Interviewer: The target is GrlR, a negative regulator of the type III secretion system, from Rhodobacterales. Its sequence, which may be one domain of the protein, is: MSHTSNGTYTVRFRSSLGSVGAGVIELEDLTVKGGDSAFIFSGKFQEQGDTLVGKVSVRQHSGYGMSIFGPLSSFVLELKGQLVSGRGVFSGYVSGKPNLKVTVELQRANLVAAE
The starting binder, a 65-residue minibinder, is: SAKEFYGRLEANPALRPIARFLMRGKRRLERAAGESDEAYVRVREELVREHDALIERLNREARAR

Modelled complex:
Amino acid sequence: MSHTSNGTYTVRFRSSLGSVGAGVIELEDLTVKGGDSAFIFSGKFQEQGDTLVGKVSVRQHSGYGMSIFGPLSSFVLELKGQLVSGRGVFSGYVSGKPNLKVTVELQRANLVAAE
Amino acid sequence: SAKEFYGRLEANPALRPIARFLMRGKRRLERAAGESDEAYVRVREELVREHDALIERLNREARAR
């Protein structure tokens, strides 16, 4: 059911430090690839009941800038959440730094309907 | 890599406007980083709002076809 959620999603994320960001991902068979204007995302999820649990690598693709966690330019997010009817809400933290928390919202993009 | 990410978006005509937006956002963030951390954060927040507006417009255009 949730693994039939292949598609392109917009993402919005907010850190426990108050910073916000937005980007785009493609989800294919629970594999995530995407990015925003400063970072590249890559990860994989597994189903645990109705919950998706996974890790997403985040890497800076420019020589300058800062993440929603300030000085971190390369890190792994450990995420858990649900994806239902093209909408997802995930929460988690930076691996190894559990006080650096994040909330992630996904919404399926309807852009492919025109093609 | 960033080239691969942008290339994948540009290869899909429906996603090309998003690729262009993200590339312009990269340049804006680069300029702001040269000014201050506060400017960088402010531009990032502006880009989030502009991203939402772009997606809403693109979804509207897709429904109209």

Designer: Every structure and binding effect discussed here is computed by structure prediction; none has been measured.

Interviewer: Trial 1 makes the mutation E30->R, on the binder's helix 2. What happens?

Designer: Predicted binding is about the same, so the working design keeps E30. The glutamate only grazes the target's S62, while the arginine lies against the target's Y64. Elsewhere, binder residue I18 loses its contact with the target's V24, which may offset the gain.

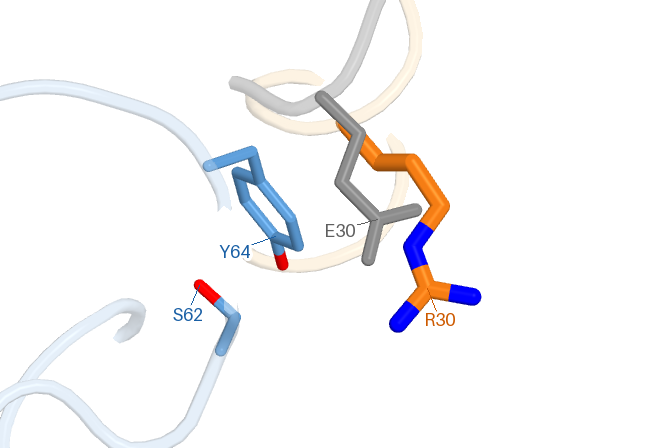
Trial 1, E30->R, near target residues S62 and Y64 (old side chain gray, new one orange, target residues blue). Only one of the repeated predictions is pictured each time, with dashes for its possible hydrogen bonds; only those that persist from model to model count as bonds in the text.

Interviewer: Trial 2 pairs L15->H on helix 2 with D37->V on helix 3. How does the pair do?

Designer: It is predicted to bind worse, and the working design stays as it is. L15 sits against the target's T8 and L111. H15 hydrogen-bonds to T8 but loses L111, while V37 still touches the target's M66, as D37 does. Histidine is more polar than leucine, which may suit L111 less well, though the pair can't be separated.

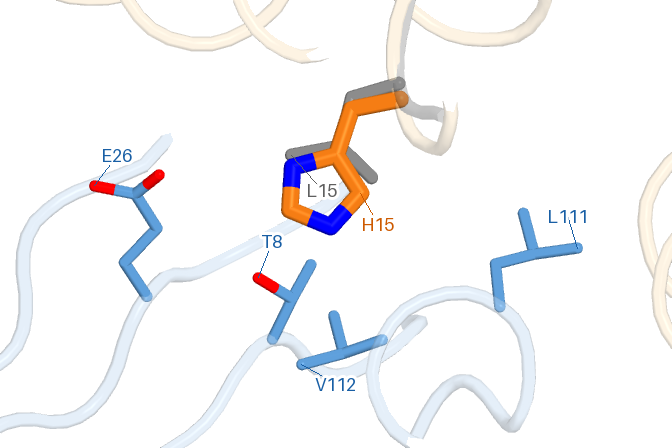
Trial 2, L15->H, with target residues T8, E26, L111 and V112.

Interviewer: Trial 3 is N59->R, late in helix 3.

Designer: Computed binding goes up, and R59 joins the working design. The asparagine's side chain touches the target's N110 and hydrogen-bonds to its backbone. The arginine instead lies along Q107 and A109 and hydrogen-bonds to the backbone of R108 and A109. Its longer side chain probably explains the wider reach.

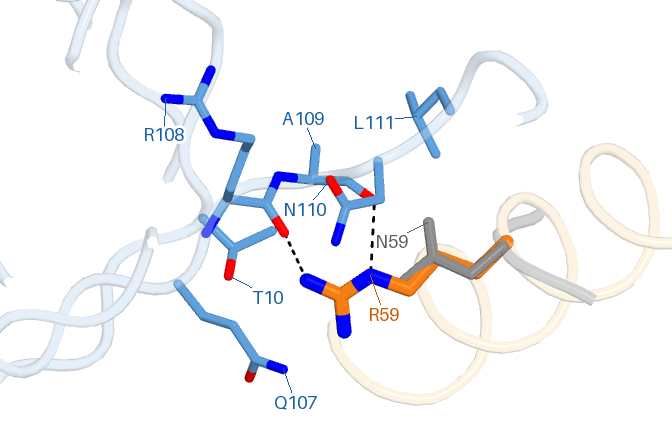
Trial 3, N59->R, with target residues T10, Q107, R108, A109, N110 and L111.

Interviewer: Next door, trial 4 tests L58->P.

Designer: That brings a predicted loss, so L58 stays. The leucine rests on the target's L111; the proline makes no lasting contact. R59 also gives up Q107 and its bond to the backbone of R108. Proline tends to disrupt helices, which may be why the neighbor suffers too.

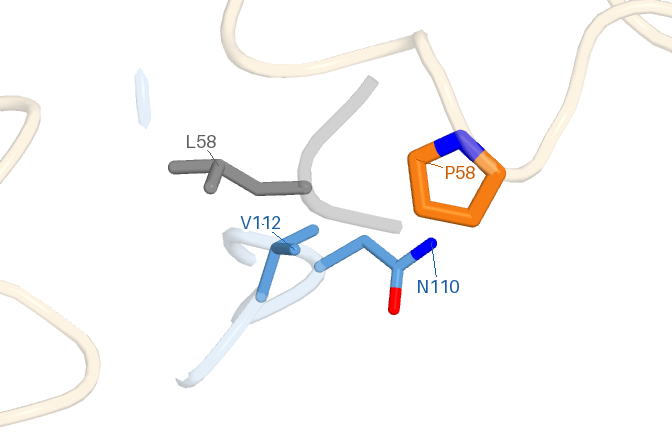
Trial 4, L58->P, with the old binder laid onto the new pose beside target residues N110 and V112.

Interviewer: Trial 5 puts glutamine in two places: L22->Q on helix 2 and H51->Q on helix 3.

Designer: Predicted binding is weaker, and neither mutation is kept. Q22 holds on to L22's contacts, touching the target's D36 and bonding through its own backbone to S37, and its side chain adds a hydrogen bond to the backbone of G35. At 51, the histidine sits firmly against T10, A22 and G23, whereas the glutamine has only light contact with the strand residues A22, G23 and V24. Losing the aromatic ring may matter, but the trial doesn't isolate it.

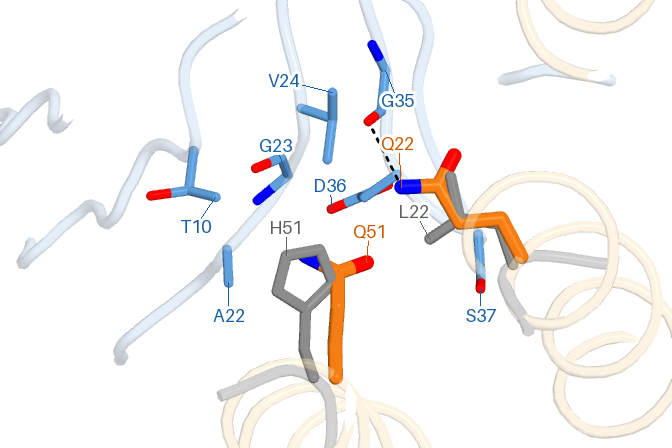
Trial 5, L22->Q and H51->Q, with target residues T10, A22, G23, V24, G35, D36 and S37.

Interviewer: Trial 6 combines L29->F on helix 2 with D37->S on helix 3.

Designer: The pair is predicted to bind worse, so both positions revert. F29 keeps L29's contact with the target's S37 and adds A38. The other position loses ground: D37 hydrogen-bonds to the target's Y64 and touches M66, while the smaller S37 just brushes M66. That loss may outweigh the gain, but the two changes come together.

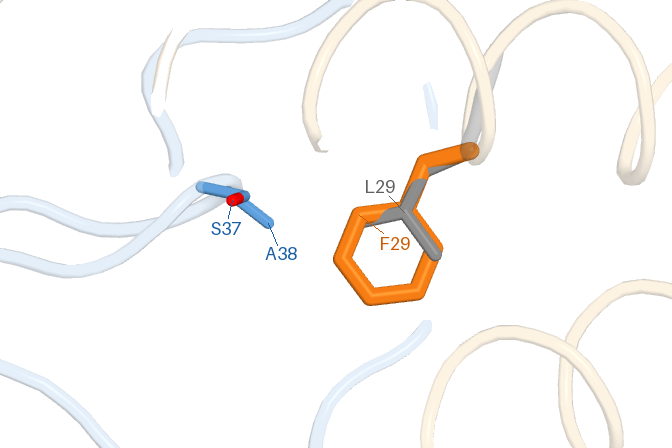
Trial 6, L29->F, beside target residues S37 and A38.

Interviewer: In trial 7, A14->M in the loop between helices 1 and 2 joins H51->W.

Designer: There is no clear change in predicted binding, and the working design keeps A14 and H51. M14 reaches the target's A113, and W51 covers the same T10, A22 and G23 as the histidine. Meanwhile I18, L29 and V48 each lose a target contact, so gains and losses may cancel.

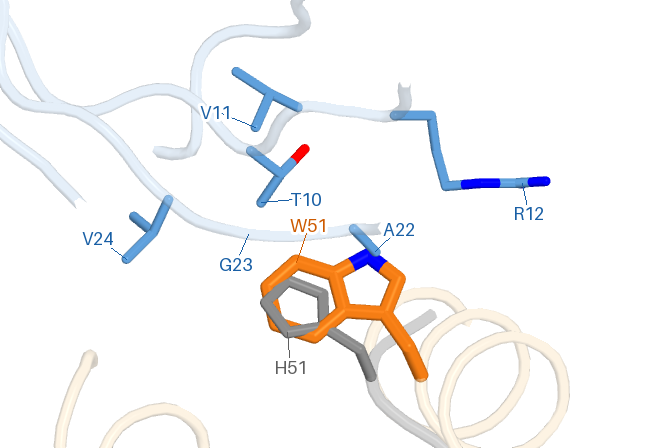
Trial 7, H51->W, with target residues T10, V11, R12, A22, G23 and V24.

Interviewer: Trial 8 is a small step, A33->V, at the end of helix 2.

Designer: Computed binding holds level, and A33 remains. Both side chains are small and nonpolar, and both rest on the target's Y64. Binder residues Y6 and K26 lose contacts with H61 and S62, without a visible effect on the prediction.

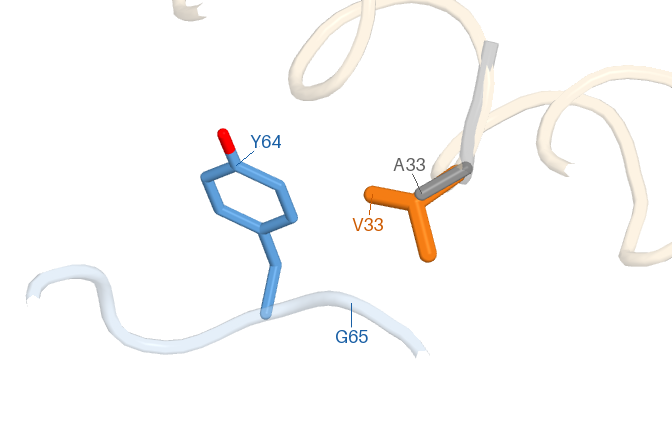
Trial 8, A33->V, with target residues Y64 and G65.

Interviewer: Trial 9 returns to position 51 with H51->F.

Designer: This one is predicted to bind better, and F51 enters the working design. The contacts read the same before and after: T10, A22 and G23. Phenylalanine is less polar than histidine, which may suit the alanine and glycine of this strand, but the contact list alone doesn't show why it gains.

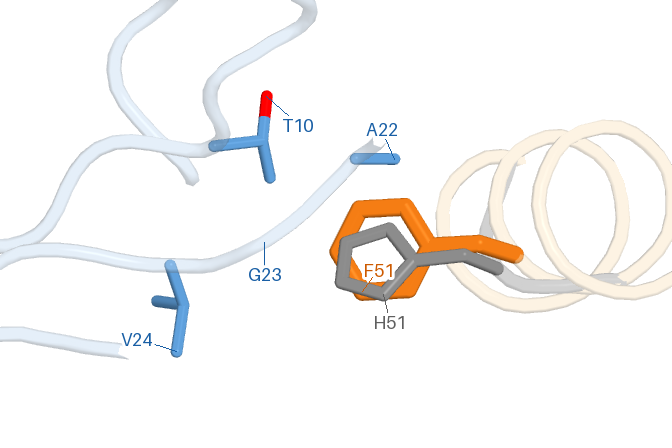
Trial 9, H51->F, with target residues T10, A22, G23 and V24.

Interviewer: Trial 10 takes A19->G on helix 2 together with R44->Q on helix 3.

Designer: Predicted binding is stronger, and both mutations are carried forward. Position 19 has no lasting target contact either way. R44 hydrogen-bonds to the target's S19 and to the backbone of V20, M66 and S67, and also touches I68. Q44 keeps the S19 bond and rests on S19 and V20. With fewer contacts, including some lost by R59, the gain is not explained, and neither mutation can claim it.

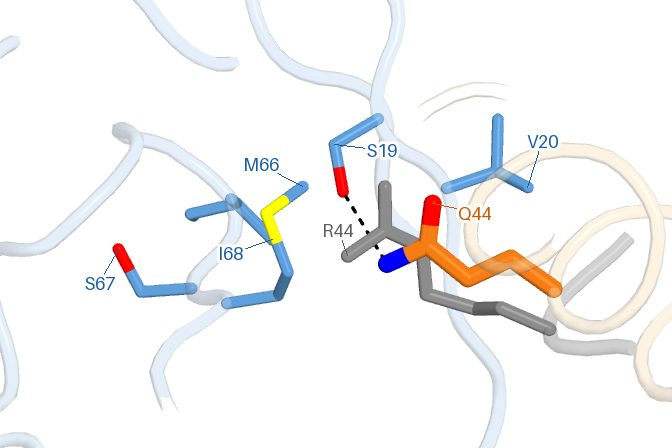
Trial 10, R44->Q, with target residues S19, V20, M66, S67 and I68.

Interviewer: Trial 11 is D52->E on helix 3.

Designer: Predicted binding barely moves, so D52 stays. Either acid forms a salt bridge with the target's R12. The negative charge seems to be what counts, with the extra length making little difference.

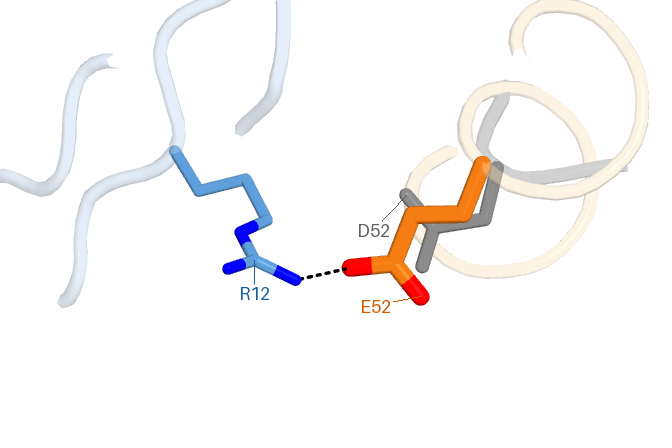
Trial 11, D52->E, beside target residue R12.

Interviewer: Trial 12 is L22->Y on helix 2.

Designer: A large predicted loss, and L22 is retained. Oddly, the tyrosine touches more of the target: V24, D36 and S37, against D36 alone for the leucine's side chain. The binder's backbone bond to S37 survives as well. The tyrosine's bulk may strain the fit, but the contacts don't demonstrate that.

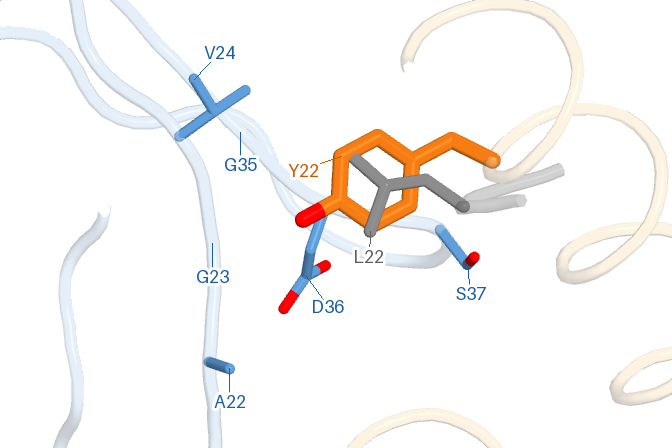
Trial 12, L22->Y, with target residues A22, G23, V24, G35, D36 and S37.

Interviewer: Trial 13 changes helix 2 twice, with G25->K and E30->D.

Designer: Computed binding goes down sharply, and both are dropped. K25 presses on the target's S37, which G25 only skims. D30 lightly meets Y64, where E30 lightly meets S62 and G63. Nearby, L22 loses D36, L9 loses V24, and Y6 loses its hydrogen bond to H61. A large charged side chain in place of glycine may disturb the fit, though the pair leaves that open.

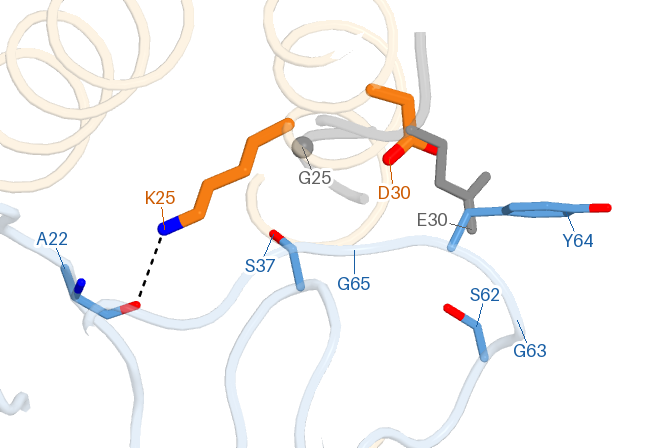
Trial 13, G25->K and E30->D, with target residues A22, S37, S62, G63, Y64 and G65.

Interviewer: Trial 14 is another at position 22: L22->K.

Designer: It is predicted to bind far worse, and the leucine stays. The model can't settle on a reliable placement for this variant, so there are no contacts to compare. A charged side chain may simply suit this spot poorly, even with the acidic D36 close by.

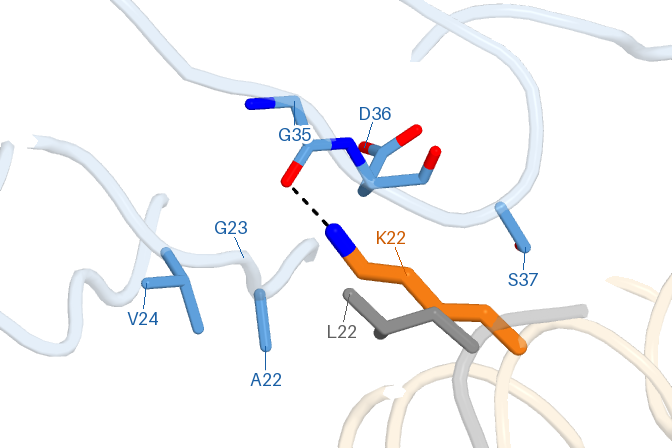
Trial 14, L22->K, with target residues A22, G23, V24, G35, D36 and S37.

Interviewer: Trial 15 changes the first loop, with N12->D and A14->N.

Designer: Predicted binding is essentially unchanged, and neither is adopted. Position 12 lacks a lasting target contact before and after. A14 has none in the current model either, and N14 makes just a faint one with L111 and V112. Little contact is at stake here.

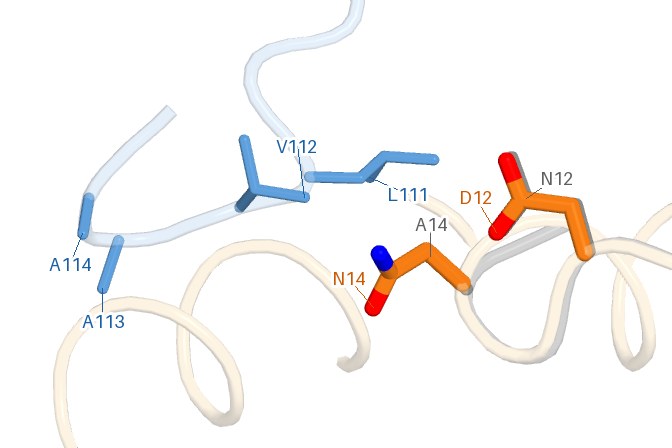
Trial 15, N12->D and A14->N, with target residues L111, V112, A113 and A114.

Interviewer: Trial 16 is R59->K.

Designer: No real difference is predicted, so R59 remains. In the current model the arginine only lightly meets the target's L111, and the lysine lightly meets L111 and Q107. Both side chains are long and positively charged, which may be why they are interchangeable.

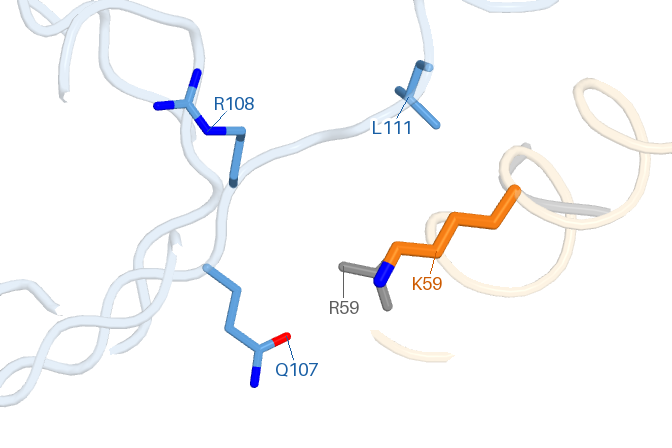
Trial 16, R59->K, with target residues Q107, R108 and L111.

Interviewer: Trial 17 is F51->L.

Designer: Predicted binding is much weaker, and F51 stays. The phenylalanine touches T10, R12, A22 and G23; the leucine keeps only A22 and G23. Q44 also loses its contacts with S19 and V20. Leucine is smaller and lacks the aromatic ring, which probably costs it the reach to T10 and R12.

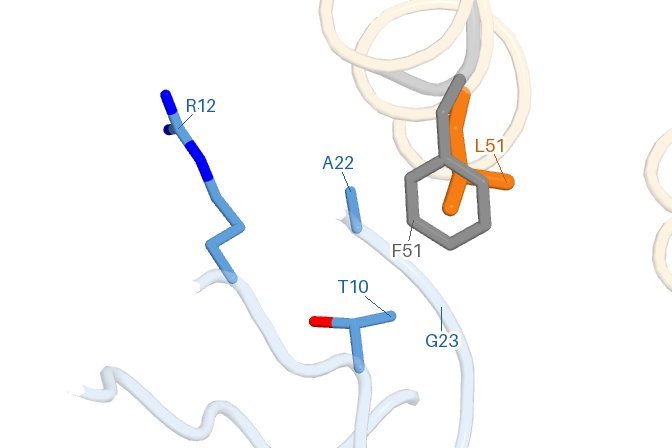
Trial 17, F51->L, with target residues T10, R12, A22 and G23.

Interviewer: Which design comes out best overall?

Designer: The one carrying N59->R, H51->F, A19->G and R44->Q, which is predicted to bind far better than the start. Its sequence is: SAKEFYGRLEANPALRPIGRFLMRGKRRLERAAGESDEAYVRVQEELVREFDALIERLRREARAR

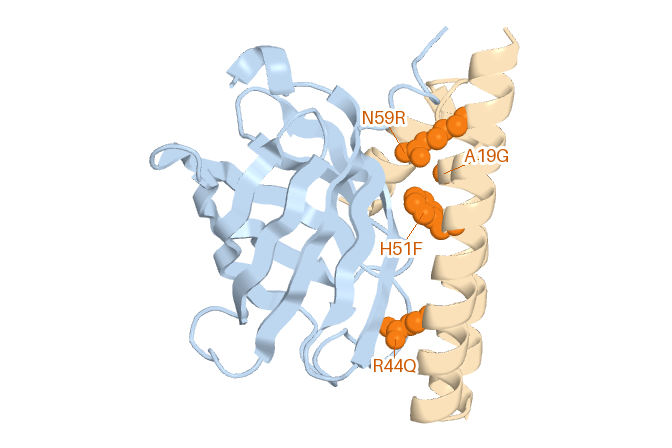
The whole final complex, with the target pale blue, the binder pale orange and the side chains that differ from the start shown as orange spheres.

Interviewer: What does this target want from a binder?

Designer: The predictions favor an aromatic, largely nonpolar side chain at 51, against T10, R12, A22 and G23. Phenylalanine does best there, leucine does far worse, and glutamine does worse in a paired trial. Position 22, beside D36 and S37, favors leucine: tyrosine and lysine are both heavily penalized, and glutamine fares worse alongside another change.

At 52, an acid pairs with R12, and either aspartate or glutamate serves. At 59, a long, positive side chain is favored, arginine or lysine, although its contacts shift between models. L58 is best left alone, and proline there is best avoided.

Some lessons stay tentative because mutations came together: keeping L15 near T8, D37 near M66 and G25 near S37, and using glutamine at 44 beside S19 and V20. Positions 12, 14, 30 and 33 look tolerant, apart from E30->D, which was tried only with G25->K. F5, I18, V48 and I55 also line the modelled interface, but no trial changes them, so their importance remains an open question.